The target is the flagella biosynthesis regulatory protein FliT, from Enterobacterales.

Target sequence: MEANLGLLQHYQQLLATSTAMLVLTKSGRWDELIAYEVDYLSAVEKLTRFQDASEIAPHLQAQIRPILKQILDNEVELKALLNQRMEELRALVGQTSRQHNLNAAYGRLSGNILFPNDL

Starting nanobody, numbered sequentially along the chain: QLQLVESGGGLVQAGGSMRLSCAASGSVRVISAGWHRQAPGKQRELVAAIFLGITNYDDSVKGRFTISRDNTKNTVYLQMNSLKVEDTAVYYCARNWGLGYGYEQYWGQGTQVTVSS

Computed backbone of the complex, before any changes:
Amino acid sequence: MEANLGLLQHYQQLLATSTAMLVLTKSGRWDELIAYEVDYLSAVEKLTRFQDASEIAPHLQAQIRPILKQILDNEVELKALLNQRMEELRALVGQTSRQHNLNAAYGRLSGNILFPNDL
Amino acid sequence: QLQLVESGGGLVQAGGSMRLSCAASGSVRVISAGWHRQAPGKQRELVAAIFLGITNYDDSVKGRFTISRDNTKNTVYLQMNSLKVEDTAVYYCARNWGLGYGYEQYWGQGTQVTVSS
């Protein structure tokens, strides 16, 4: 019971962080998004250390699968919003050294969030 | 630079079993891993994947194939049981780093699996 509740809660917390990142992105709250990205990646790291598929009981996998589905859907939308923002900034700033600096900053915001192509 | 080394392929009779391995060099923590296959003249298709401890399988291999991972060896396995002639293909390991828009997918060179009747 305690181990099952603890594991499921980690995935639920990851979803909550993913959802908050999406809201911040829609609101243009870029400074706050960076902080949430740190928390998100830390939570992902923790989960990758915990789990391999043979260790999660099938009934728990069934409960976790929709949570991960929503996280992946959030990442698809987040990626689209960030790409749209990058295009808007390119239009405003142009191809200059300022664009190089903006790309580095946005690369940090979107880097290390991985969208699996085939999941 | 990250390198993926696949092993374990070869020739096997229908009904037999085979285990594929995909070892990664380097220290980068892998978020997801998967196995794909490509039969001659066909498109590469996903066979099995593991993402944050959750496994997904193509319907054609459910119950016969099992993906697993050994974090101490940074290795992902595909156990293939009850093999059929239609499982004949080149099998590719794919692994992904990071999460989100910095997504990078790396592929192995492939290992041939041939199932004879």

All structures and binding effects described here are predicted by computation, not measured.

Problem: Is W97T+G100D+Y101F predicted to make the starting nanobody a weaker binder of FliT?

Solution: No, a stronger one, and this mutant becomes the parent, the design that receives the next substitutions. All three positions lie in CDR3. Binder Y101 rests on target L82, whereas F101 only grazes target E37 and R108. Position 100 loses its faint contact with target E75 and N112, and position 97 has no stable partner before or after. The binder also shifts on FliT. The contacts do not explain the gain, and no single substitution can take the credit.

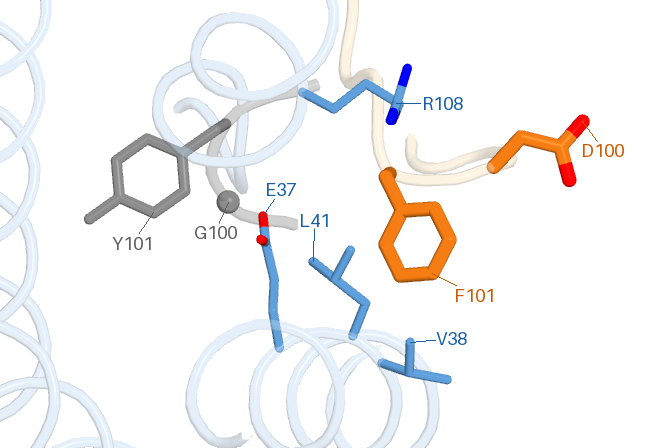
Y101F and G100D near target E37, V38, L41 and R108, with the old binder overlaid on the new pose, old side chains gray, new ones orange and target residues blue. Dashes in these pictures mark polar contacts in a single prediction; the text counts only contacts that most of the models share.

Problem: Would ordering F51V be expected to give me a better binder than the parent?

Solution: Yes, a far better one by prediction, and it becomes the new parent. In CDR2, binder F51 lies against target L68, L72 and F115, while V51 meets target L68 and L114. Framework L46 also gains contact with target L119. A compact, branched hydrophobic side chain probably fits between the target's helix and its C-terminal loop more easily than an aromatic ring does.

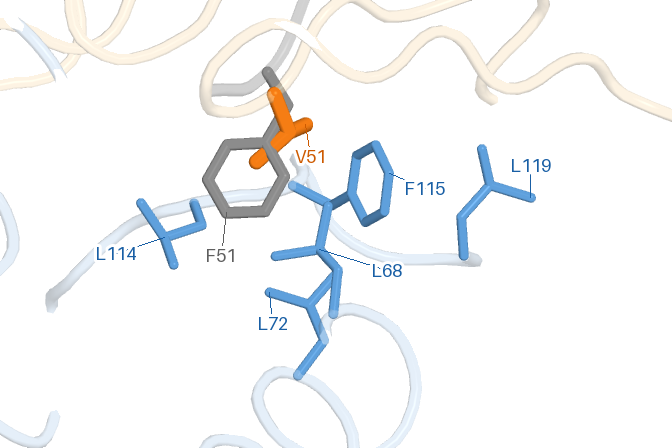
F51V with target L68, L72, L114, F115 and L119.

Problem: Is the I54Q mutant a stronger predicted binder than the parent?

Solution: No, a far weaker one, so the parent stays. Binder I54 in CDR2 nestles among Q61, I64, R65 and L68 on a target helix. The mutant cannot be placed reliably, so its contacts are unknown. A polar amide is probably a poor match for a patch made of hydrophobic residues and the carbon stems of polar ones.

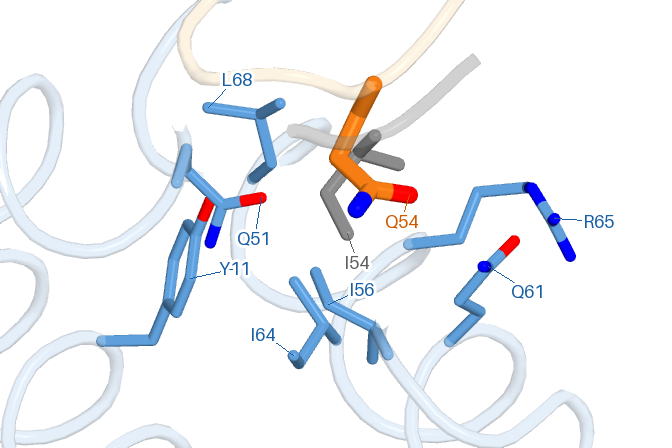
I54Q with target Y11, Q61, I64, R65 and L68.

Problem: Does I31F+G53W+T55L weaken predicted binding to FliT?

Solution: Yes, greatly, and the mutant is dropped. In the parent, CDR1 residue I31 touches target V44 and T48. In CDR2, the G53 backbone hydrogen-bonds to target Q51, and T55 bonds to target Q61 and R65. No dependable binding arrangement emerges for the mutant. Added bulk may crowd the interface, and leucine lacks threonine's hydroxyl, but the three effects cannot be separated.

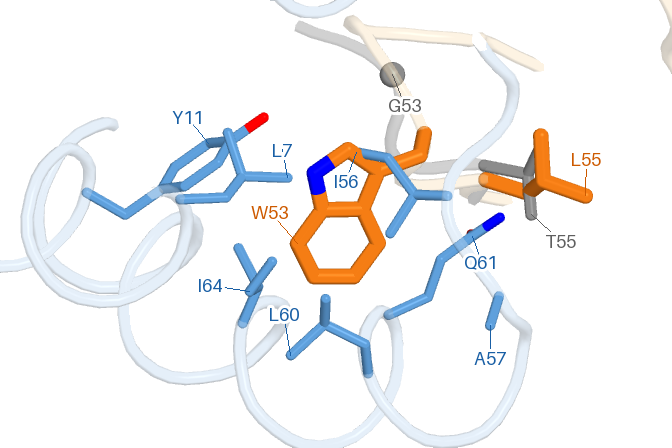
G53W and T55L, overlaid on the parent's pose, near target Y11, I56, L60, Q61 and I64.

Problem: Would ordering N56L give me a better predicted binder than I have now?

Solution: Yes, a better one, and it is carried forward as the parent. Binder N56 in CDR2 touches target L119, whereas L56 lies against target R65 and K69. Both are charged, but their long carbon stems plausibly suit leucine. Binder T55 also gains a hydrogen bond to target R65, binder I31 reaches target L114, and binder L46 trades target P116 for F115.

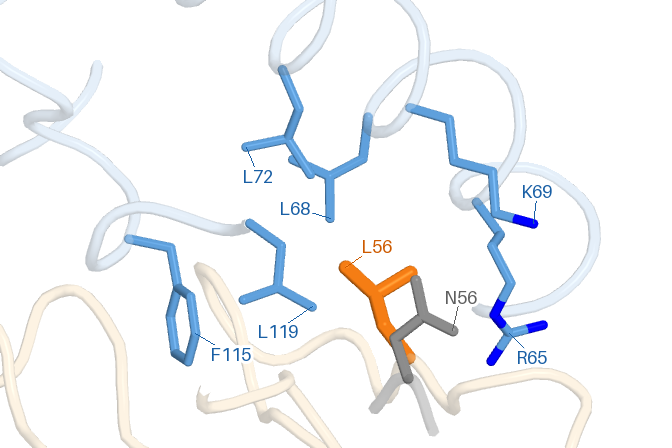
N56L with target R65, L68, K69 and L119.

Problem: Is the A33W mutant computed to bind more strongly than the parent?

Solution: No, about equally, so A33 stays. This CDR1 alanine only brushes target F115, and tryptophan finds no lasting partner. A few contacts disappear elsewhere, including binder S32 with target F115, at no evident cost. The large ring seems to add nothing where it does not engage FliT.

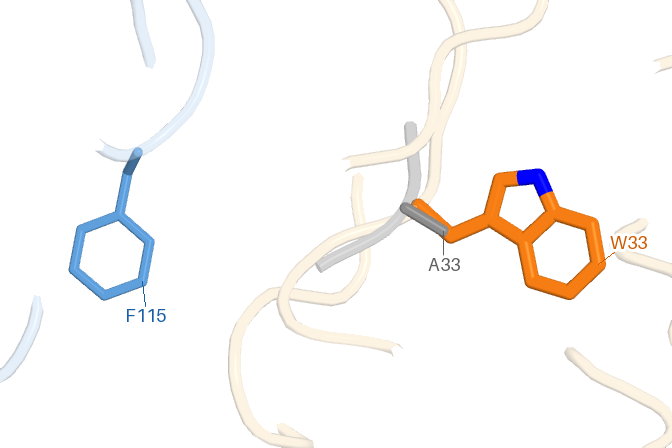
A33W beside target F115.

Problem: Does V51I make the nanobody a weaker binder in the predictions?

Solution: No, binding is essentially unchanged, and V51 is kept. Isoleucine retains valine's contacts with target L68, L114 and F115 and adds target L72 and P116, while binder S32 and H36 lose target F115. The site appears to accept either of these β-branched hydrophobic residues, with gains and losses perhaps cancelling.

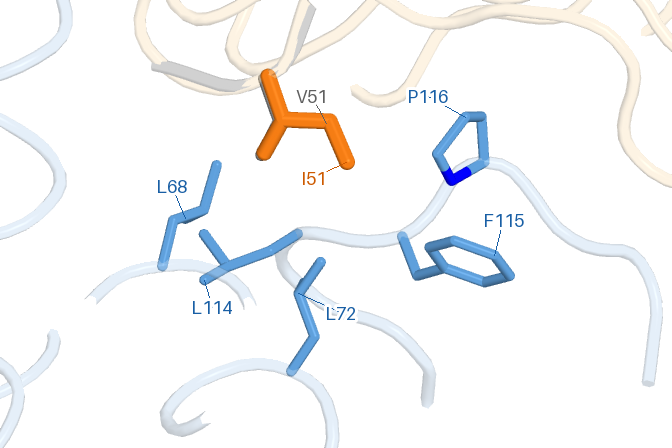
V51I with target L68, L72, L114, F115 and P116.

Problem: Should I expect a better binder from ordering G34P?

Solution: No, an equivalent one is predicted, and the parent stands. Binder G34 in CDR1 makes slight contact with target F115, while P34 rests on target P116. Framework H36 meanwhile exchanges target F115 for L119. Proline's rigid ring seems to be tolerated, redistributing contacts along the target's C-terminal loop without improving the fit.

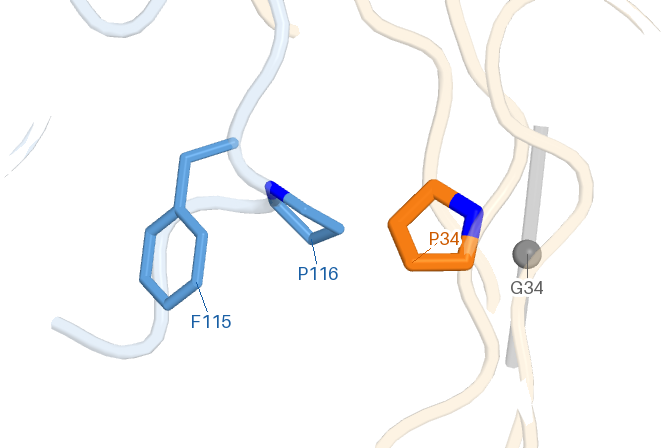
G34P with target F115 and P116.

Problem: Is the N96S mutant a stronger modelled binder than the parent?

Solution: No, a much weaker one, so N96 remains. This CDR3 asparagine hydrogen-bonds to the backbone of target N112 and I113 and sits against target F115 and P116. Serine holds no steady contact, the binder shifts, and binder S32 loses its bond to the backbone of target L114. Although polar, serine is probably too short to replace an amide that secures this loop.

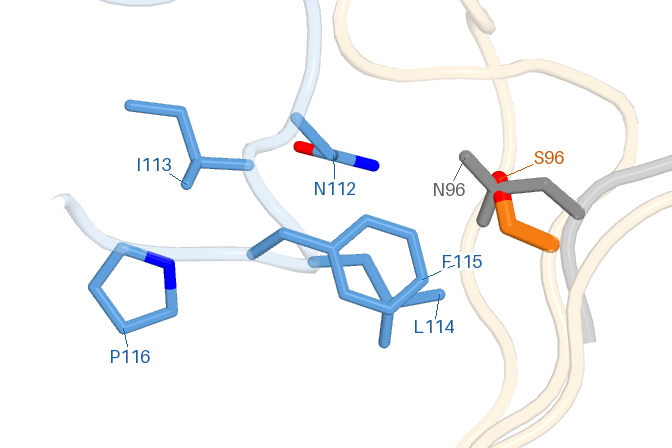
N96S with target N112, I113, L114, F115 and P116.

Problem: Is V51M predicted to make this a weaker binder of FliT?

Solution: Yes, far weaker, and the parent is retained. Binder V51 touches target L68, L114 and F115, but M51 reaches only target L72. Binder L46 also loses target F115, and binder L56 loses target K69. Since phenylalanine and methionine both fare poorly beside valine, while isoleucine matches it, this position appears to need a compact, β-branched shape as well as hydrophobicity.

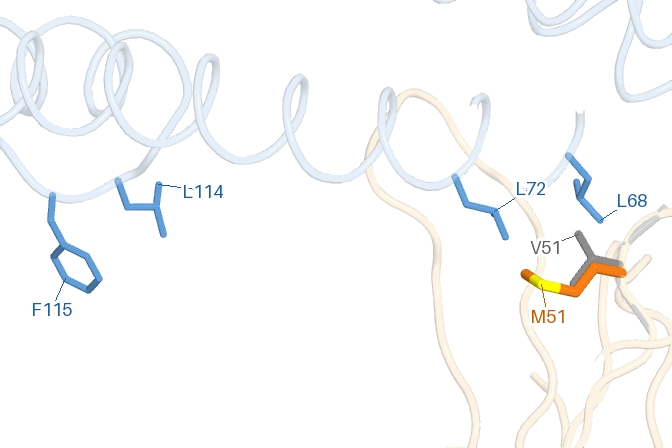
V51M with target L68, L72, L114 and F115.

Problem: Would ordering L52P improve on the parent's predicted binding?

Solution: No, it gives a far worse binder and is set aside. Binder L52 in CDR2 lies against target Y11, L47 and L114, and its backbone hydrogen-bonds to that tyrosine. Proline keeps the bond but sits on target L47 and F50 in a shifted pose. CDR3 gains contacts with target E75, though binder D100 brings a like charge close to it, and binder I31 and S32 lose target L114. Leucine's reach may be needed to link the target's helices with its loop.

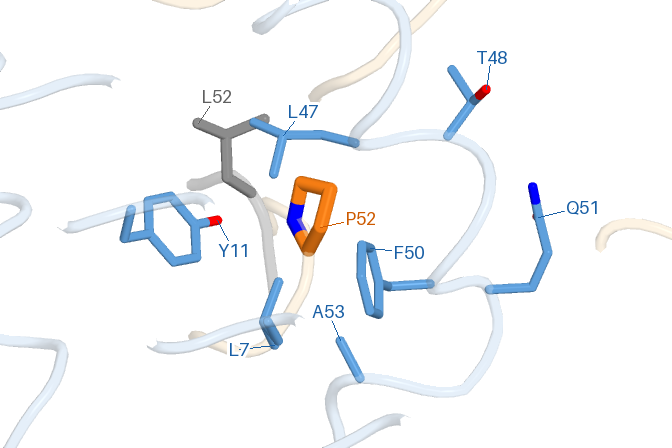
L52P with target Y11, L47, F50 and Q51.

Problem: Is the R29D+L52T+N96F mutant expected to bind more strongly than the parent?

Solution: No, far more weakly, so it is not kept. In CDR1, D29 still touches target T48 and removes the like-charge pairing of binder R29 with target R49, which in principle should help. Binder T52 hydrogen-bonds to target Y11 and touches target L47 and F50, but loses L114. Binder F96 cannot make asparagine's bonds to the target loop and finds no stable contact, and the pose moves. The losses at 52 and 96 plausibly outweigh any charge benefit, though their shares are unknown.

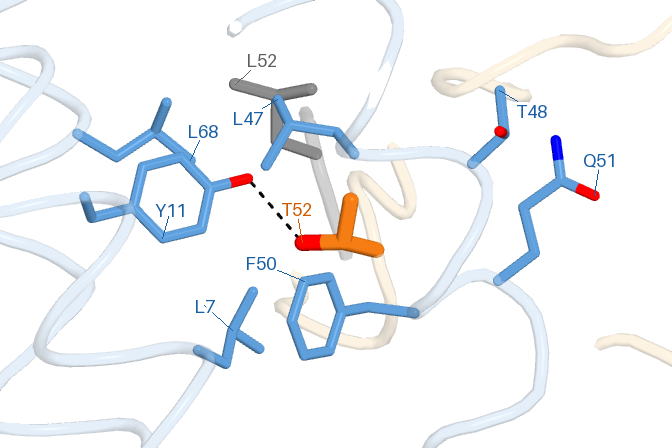
L52T with target Y11, L47, F50 and Q51.

Problem: Does L52V weaken the computed binding?

Solution: Yes, by a wide margin, and L52 stays. Valine touches target L47 and Q51 but gives up leucine's contacts with target Y11 and L114, including the backbone hydrogen bond to Y11. The binder shifts, and its R29 and I31 come away from target T48 and V44, respectively. Proline, threonine and valine all have less reach than leucine, which suggests that length matters here.

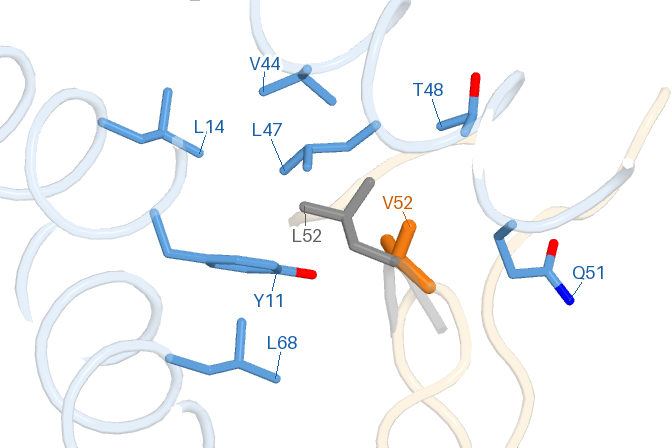
L52V with target Y11, V44, L47, T48 and Q51.

Problem: Would ordering L56F give me a better predicted binder than the parent?

Solution: No, an equivalent one, so L56 is kept. Leucine lies against target R65 and K69, whereas phenylalanine meets target R65, L68 and L119. The like-charge approach of binder K62 to target K69 also disappears, with no clear benefit. Position 56 seems to favor a hydrophobic side chain without being strict about its shape.

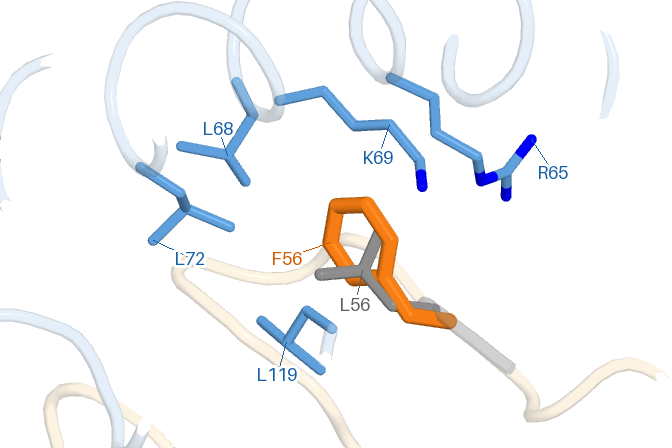
L56F with target R65, L68, K69 and L119.

Problem: Is the I54R+N96I+Y103T mutant a stronger predicted binder than the parent?

Solution: No, a far weaker one, and it is discarded. In the parent, I54 fills the patch around target Y11, I64 and L68, and N96 bonds to the target loop. CDR3 residue Y103 lies along target G111, N112 and I113, hydrogen-bonding to the N112 backbone. The mutant has no trustworthy pose. Arginine would bring positive charge near target R65, isoleucine lacks the amide and threonine lacks tyrosine's reach, so any of them could contribute.

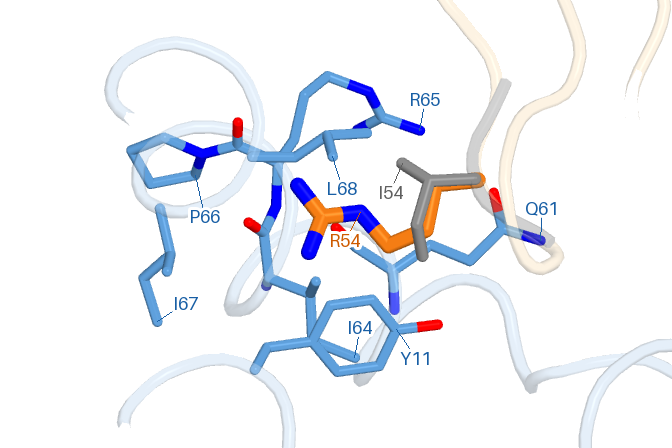
I54R, overlaid on the parent's pose, with target Y11, Q61, I64, R65 and L68.

Problem: Is S32W+I50Q+N96L expected to make the nanobody a weaker binder?

Solution: Yes, much weaker, and the parent stays. In CDR1, W32 keeps serine's hydrogen bond to the backbone of target L114 but leans on target L114 and P116 instead of F115. CDR2 position 50 has no stable target contact in either form. Binder L96 touches target L114 without asparagine's bonds to target N112 and I113. That loss echoes N96S and is a likely contributor, though this mutant does not isolate it.

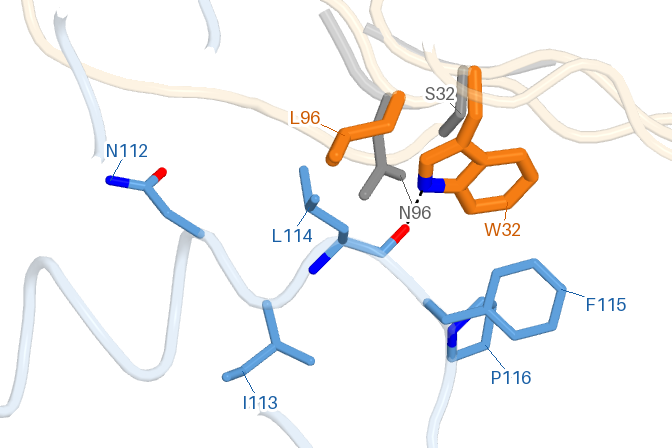
N96L and S32W with target N112, I113, L114, F115 and P116.

Problem: Would ordering F101Y be expected to give me a better binder than I have now?

Solution: No, a comparable one by prediction, so F101 remains. Either ring at this CDR3 position only skims target R108. Framework R69 loses its hold on target Q51, and binder K62 is no longer close to target K69. Restoring the hydroxyl seems to matter little in this parent, where the side chain is at the interface's edge.

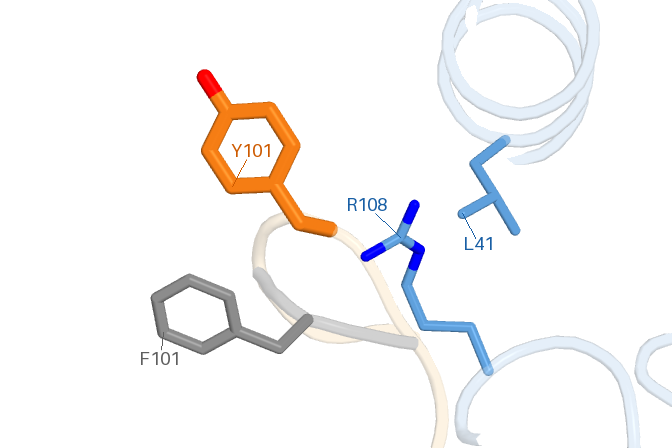
F101Y with target L41 and R108.

The best design overall carries F51V+N56L+W97T+G100D+Y101F. It is predicted to bind far better than the starting nanobody, and its interface is modelled with confidence.

Final sequence: QLQLVESGGGLVQAGGSMRLSCAASGSVRVISAGWHRQAPGKQRELVAAIVLGITLYDDSVKGRFTISRDNTKNTVYLQMNSLKVEDTAVYYCARNTGLDFGYEQYWGQGTQVTVSS

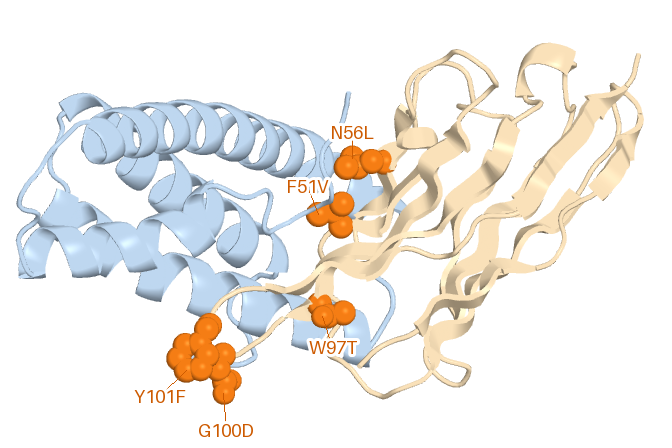
The whole final complex, with FliT pale blue, the nanobody pale orange and side chains that differ from the start as orange spheres.

The predictions favor a binder that holds FliT's helices and its C-terminal loop together. On the helical side, CDR2 carries the interface. Binder position 51 does best with valine or isoleucine between target L68, L114 and F115, and position 52 with leucine reaching target Y11, L47 and L114. Position 54 favors isoleucine against target I64 and L68, and position 56 leucine or phenylalanine beside target R65. Binder G53 and T55 add hydrogen bonds and I31 adds hydrophobic contact, although these three are changed only as a group.

On the loop side, the predictions favor asparagine at binder position 96, bonding to the backbone of target N112 and I113, with apparent support from binder S32 and Y103. They disfavor phenylalanine or methionine at 51, shorter side chains at 52, a polar residue at 54 and every tested replacement of N96. Tryptophan at 33, proline at 34 and tyrosine at 101 are tolerated but bring no predicted gain.